# Side-chain changes in a minibinder against YigI

A lysine stands out at this site on the medium/long-chain acyl-CoA thioesterase YigI, its positive charge set between a short loop and a largely hydrophobic face of strands. The binder is a helical miniprotein of 66 residues. All structures and effects on binding described here are calculated, not measured.

Target sequence: MPEFAEFTPKDADFAERVRASFARQTVMDLIGARLGRVAPGEVEIELPFRPDLCQQHGFFHAGVTSTIADSAAGYAGYSLFAADSSVLTVEFKINLLAPADGELLRAVGRVVKPGRTLTVTEAEVSVVKNGRAKPCARLSQTLMCLAGRPDIPEAG

Starting binder: SYAPFPQLIQAAIIEVRETGGDPEAVFRRQNKRFVEKLKGTDPEMAKAFLDDEDDILETVLVKLRQ

At the start, the binder's helix 1 lies against target Leu88, Val90, Leu118 and Met144, while helix 3 runs past target Lys113, Arg116 and Thr117. Below, residues numbered up to 66 are the binder's, and higher numbers are the target's. Each mutant is made from the current lead, initially the starting binder, and compared with it.

1. Problem: What does E58Y do in helix 3? Solution: Predicted affinity decreases. Glu58 only grazes target Lys113, yet the tyrosine mutant cannot be placed reliably on the target. A negative charge near that lysine may help even without close contact.

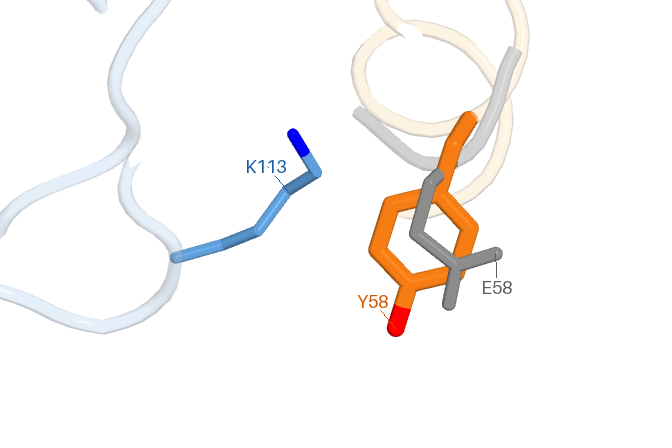
E58Y beside target Lys113, with the old side chain gray, the new one orange and target residues blue. In every panel, a dashed line is a polar contact in that particular model; the description keeps to bonds found in a majority of the models.

2. Problem: How does T59L, next along the helix, fare? Solution: The calculation disfavors it. Thr59 hydrogen-bonds to target Lys113 and rests against Leu118, while the mutant's binding mode is uncertain. Threonine offers both a hydroxyl and a methyl group, which probably suits this boundary between polar and nonpolar surface better than leucine does.

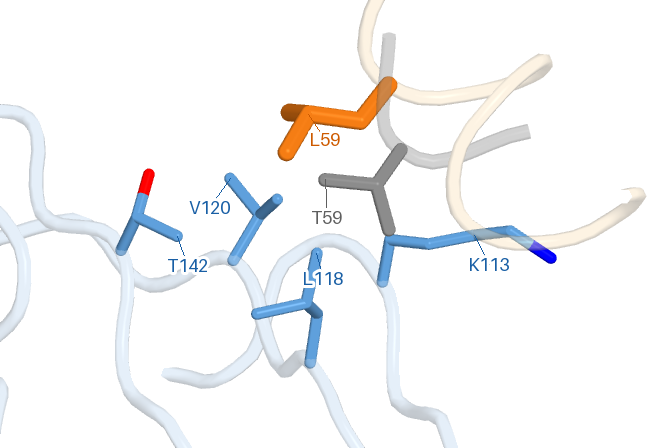
T59L with target Lys113, Leu118, Val120 and Thr142.

3. Problem: What follows from D55S in helix 3? Solution: Predicted affinity is lower. Asp55 forms a salt bridge and a backbone hydrogen bond with target Lys113, and also bonds to the backbone of Arg116. No dependable complex emerges with serine, which is uncharged and presumably too short to sustain this network.

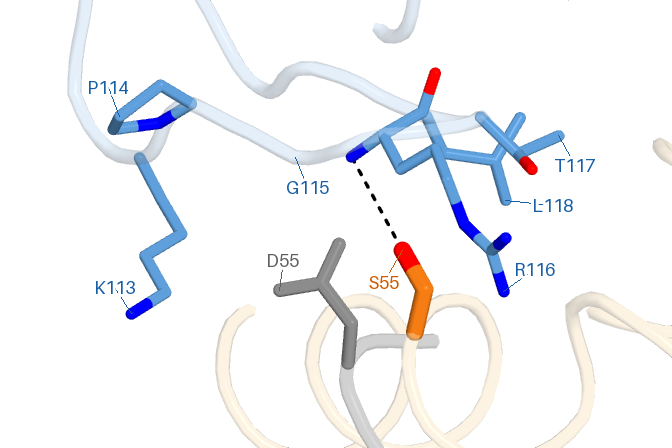
D55S beside the target segment from Lys113 to Leu118.

4. Problem: Does I9L in helix 1 make a difference? Solution: Predicted affinity increases, and this mutant becomes the current lead. Ile9 merely brushes target Leu118, whereas Leu9 settles against Thr142. Moving the branch point outward seems to let a side chain of the same size fit the strand surface better.

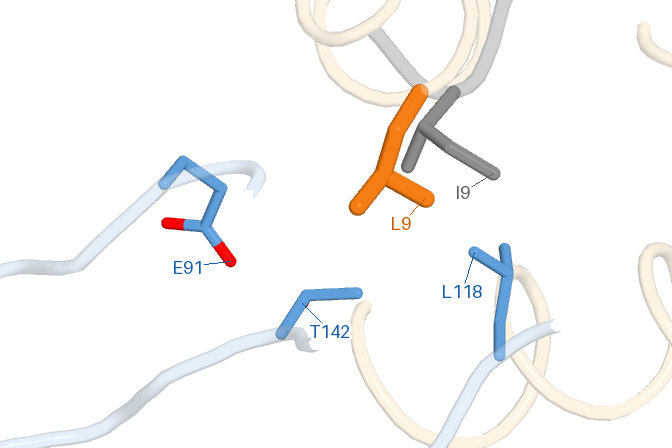
I9L with target Glu91, Leu118 and Thr142.

5. Problem: What is the effect of K63H, late in helix 3? Solution: Predicted affinity decreases sharply. Lys63 pairs with the charge of target Glu91, lies against Val120 and hydrogen-bonds to Ser140. The mutant has no well-defined placement. Histidine, shorter and mostly neutral, probably supplies neither the reach nor the charge.

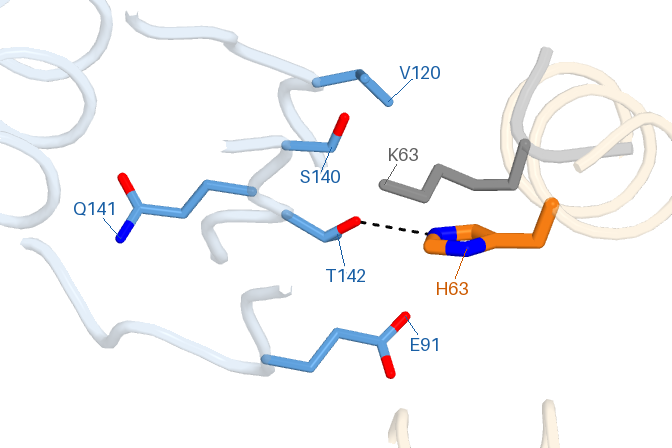
K63H with target Glu91, Val120, Ser140 and Thr142.

6. Problem: How does P6Y in helix 1 compare? Solution: Predicted affinity is about the same, so Pro6 stays. Proline contacts target Val90, while tyrosine leans on Glu91 instead, and binder Phe49 picks up Leu118. The gains and the loss may simply cancel.

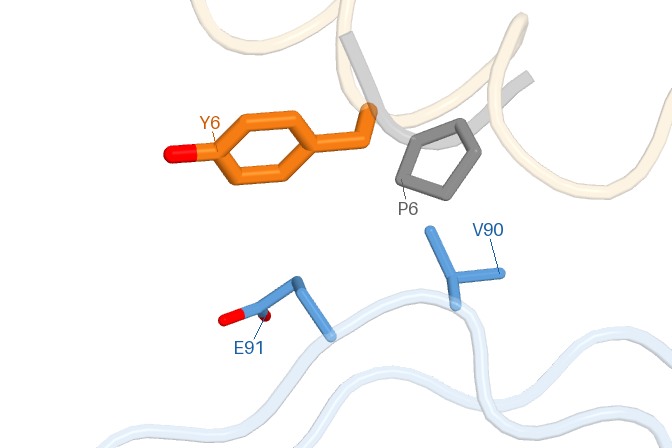
P6Y beside target Val90 and Glu91.

7. Problem: What happens with Q66A, at the binder's C terminus? Solution: The mutant is expected to be a weaker binder. Gln66 hydrogen-bonds to target Ser140, which an alanine side chain cannot do, and the modelled complex becomes unreliable. A polar contact here may help secure the end of the chain.

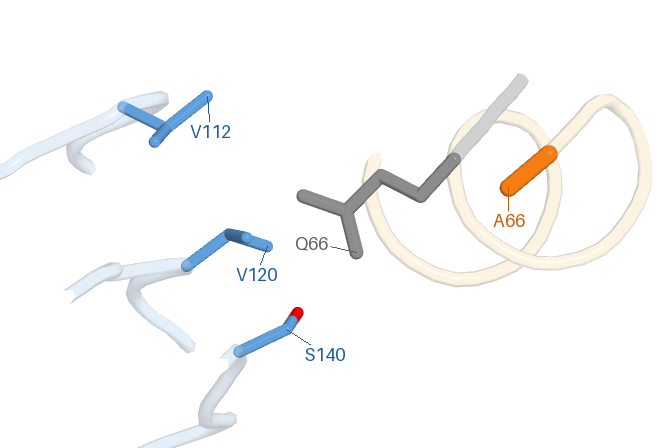
Q66A with target Val112, Val120 and Ser140.

8. Problem: Does V62M in helix 3 matter? Solution: Predicted affinity is essentially unchanged, and the current lead keeps valine. Both side chains sit against target Lys113 and Val120, though binder Lys63 loses touch with Val120 in the mutant. Methionine's extra length apparently finds nothing more to cover.

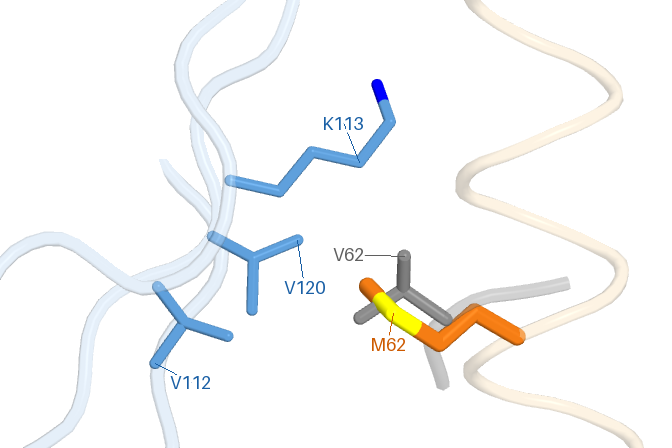
V62M with target Val112, Lys113 and Val120.

9. Problem: What comes of M45D in helix 3? Solution: The calculation shows no clear preference, so Met45 remains. Its contact with target Met144 disappears with aspartate, as do the salt bridges from binder Asp42 and Glu44 to Arg149. Meanwhile, binder Phe5 trades Val90 for Thr117, and Asp55 gains hydrogen bonds to the backbone of Thr117 and Leu118, which may compensate.

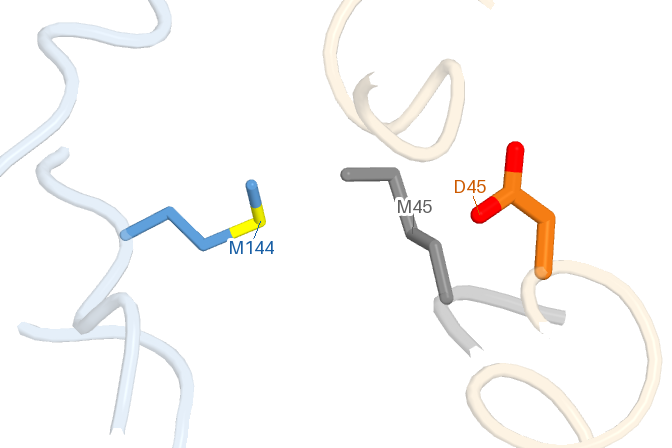
M45D beside target Met144.

10. Problem: How does the binder respond to F5I in helix 1? Solution: Predicted affinity is higher, and the mutation is carried forward. Phe5 contacts target Val90 and Leu118, whereas Ile5 contacts Val90 and Met144. Binder Phe49 makes the opposite switch, from Met144 to Leu118. The smaller, branched side chain may let the hydrophobic surfaces mesh better, outweighing the loss of Asp42's salt bridge to Arg149 and Lys63's contact with Val120.

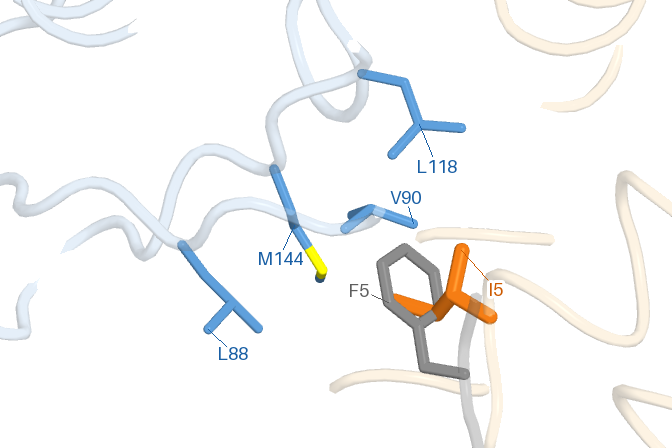
F5I with target Leu88, Val90, Leu118 and Met144.

11. Problem: What does E44L in helix 3 change? Solution: Predicted affinity stays roughly level, and the mutation is not kept. Glu44 forms a salt bridge with target Arg149, while leucine finds no lasting partner. This ion pair with a target loop appears to contribute little.

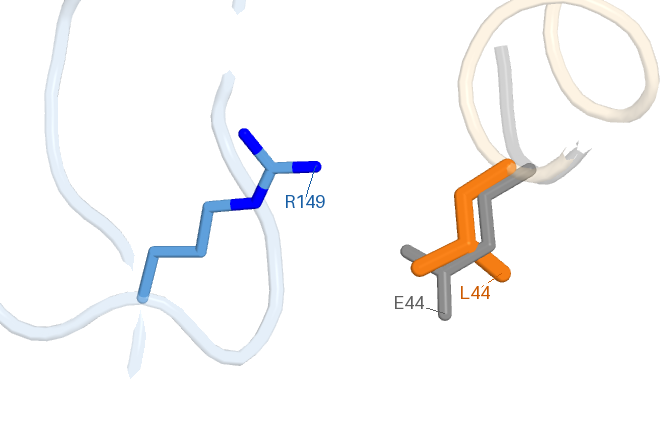
E44L beside target Arg149.

12. Problem: How does D55L fare? Solution: The calculation strongly disfavors it. Asp55 holds target Lys113 through a salt bridge and a backbone hydrogen bond, and the leucine mutant finds no convincing position on the target. Leucine branches much as aspartate does, which suggests that charge and polarity matter more here than shape.

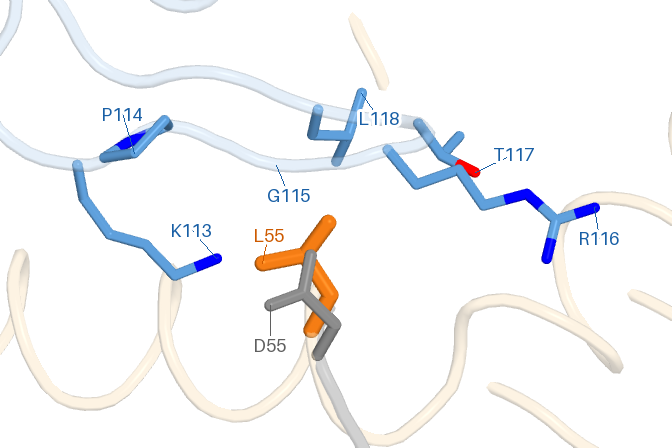
D55L laid onto the earlier design's pose, with target Lys113 through Leu118.

13. Problem: What is the result of L9R in helix 1? Solution: Predicted affinity is far lower. In the current lead, Leu9 rests on target Leu118, whereas arginine reaches Val120 and the binder shifts. Binder Glu44, Met45 and Ala48 find new contacts, but Pro6 leaves Val90, and Thr117 loses its contact with Phe49 and its hydrogen bond with Asp52. A long, charged side chain probably cannot fit this nonpolar patch without displacing its neighbours.

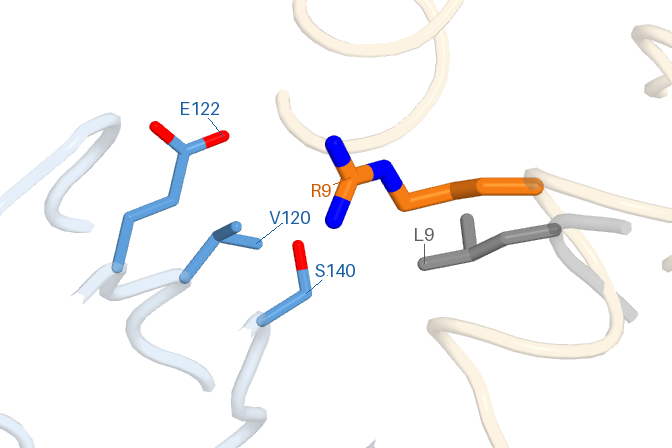
L9R with the old binder laid onto the new pose, showing target Val120, Glu122 and Ser140.

14. Problem: What happens with I14A, also in helix 1? Solution: This mutant is expected to be a stronger binder and becomes the current lead. Neither side chain has a persistent contact with the target. Elsewhere, binder Phe49 gains Met144 and Ile56 loses Leu118. These contacts do not explain the improvement.

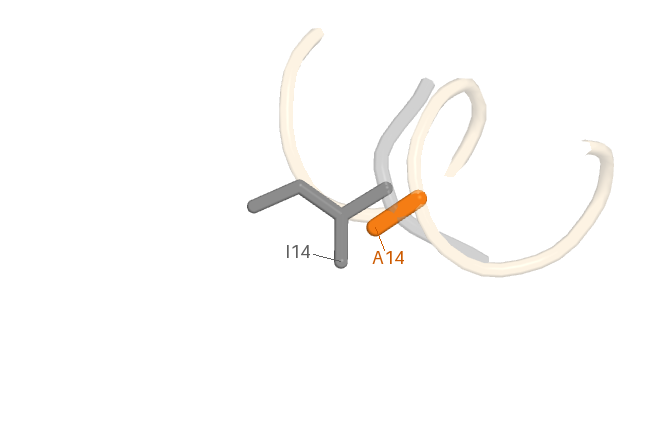
I14A, with no target residue close enough to be drawn.

15. Problem: Does I56L in helix 3 make a difference? Solution: Predicted affinity decreases. Ile56 touches target Thr117, while leucine turns to Leu118. Binder Met45 and Phe49 both come away from Met144, although Tyr2 gains it. The altered branching may disturb the surrounding hydrophobic packing, so a swap that helps at position 9 need not help elsewhere.

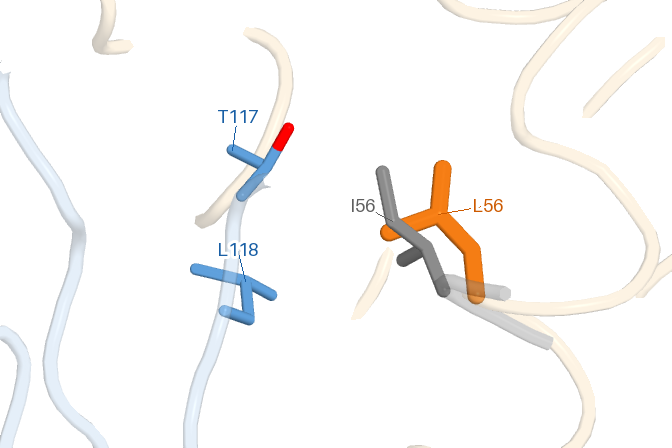
I56L beside target Thr117 and Leu118.

16. Problem: What follows from P6N in helix 1? Solution: The calculation favors it, and it joins the current lead. Asn6 keeps proline's contact with target Val90 and adds Glu91. Binder Asp55 now meets Gly115 and hydrogen-bonds to the backbone of Thr117 and Leu118, while Phe49 withdraws from Thr117, Leu118 and Met144. A compact polar residue may do well by spanning both Val90 and Glu91, which tyrosine does not.

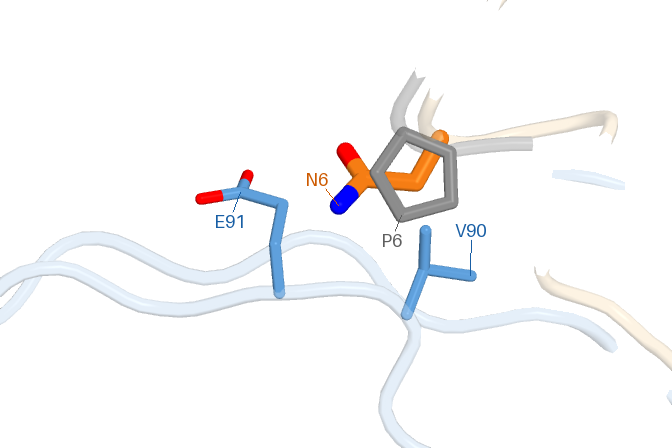
P6N beside target Val90 and Glu91.

17. Problem: How does D55M compare? Solution: The mutant is expected to be a much weaker binder. Methionine lies against target Thr117 and Leu118, but gives up aspartate's hydrogen bonds to their backbone and its hold on Lys113 and Gly115. Binder Thr59 gains Val120 but loses its hydrogen bond to Lys113, and Asp52 no longer nestles against Thr117. Nonpolar contact seems a poor substitute for the carboxylate.

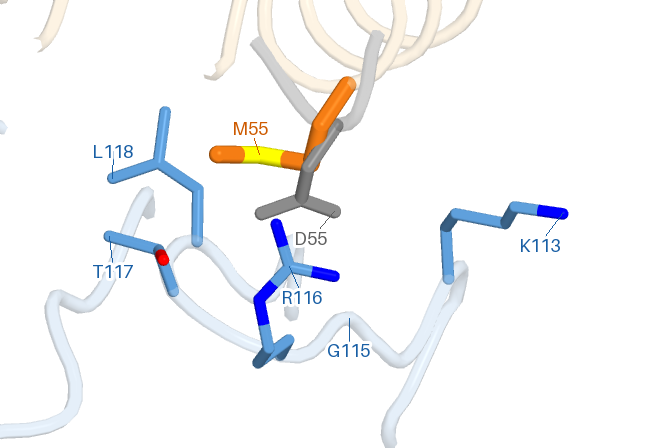
D55M with target Lys113, Gly115, Arg116, Thr117 and Leu118.

18. Problem: What does A48L do in helix 3? Solution: Predicted affinity increases, and the mutation is kept. Ala48 makes no regular contact, whereas Leu48 just reaches target Thr117 and Met144, and binder Ile5 regains contact with Met144. The larger side chain may fill space at the edge of the hydrophobic patch, though such light contacts make this tentative.

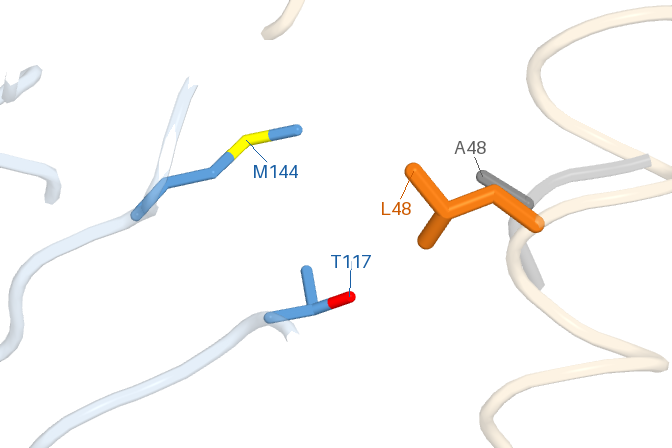
A48L beside target Thr117 and Met144.

The best design overall combines F5I, P6N, I9L, I14A and A48L. Its predicted affinity is far higher than that of the starting binder, and its interface is modelled with confidence.

Final binder: SYAPINQLLQAAIAEVRETGGDPEAVFRRQNKRFVEKLKGTDPEMAKLFLDDEDDILETVLVKLRQ

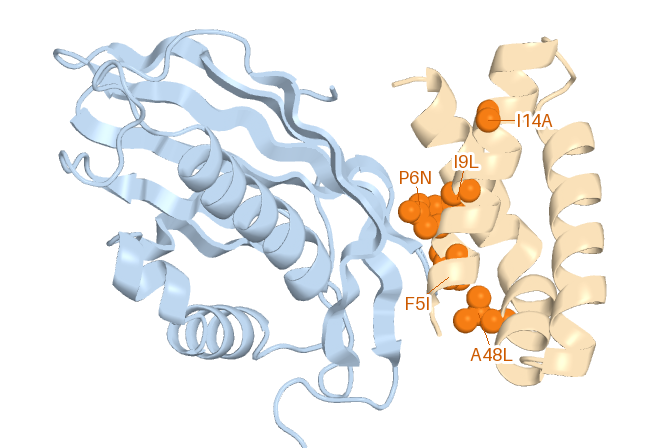
The whole final complex, with the target pale blue, the binder pale orange and the side chains that differ from the start as orange spheres.

Against YigI, the predictions favor a polar network on helix 3 centred on target Lys113. Asp55 pairs with that lysine and bonds to the nearby backbone, supported by an acidic Glu58 and a small, hydroxyl-bearing Thr59. They also favor a long, positive Lys63 facing target Glu91 and a hydrogen-bonding Gln66, which meets Glu122 in the final model. Binder Asp52, facing Arg116 and Thr117, and Tyr2, covering Leu88, Met144 and Leu146, also belong to the interface, but no mutant tests them.

Around target Val90, Leu118 and Met144, the calculation prefers aliphatic side chains of particular shapes: isoleucine at binder positions 5 and 56, and leucine at 9 and 48. It also favors asparagine at 6 and, for unclear reasons, alanine at 14. Positions 44, 45 and 62 tolerate the mutations tried. The changes to avoid most, judging by predicted affinity, are a hydrophobic residue at 55, histidine in place of Lys63, and arginine at 9.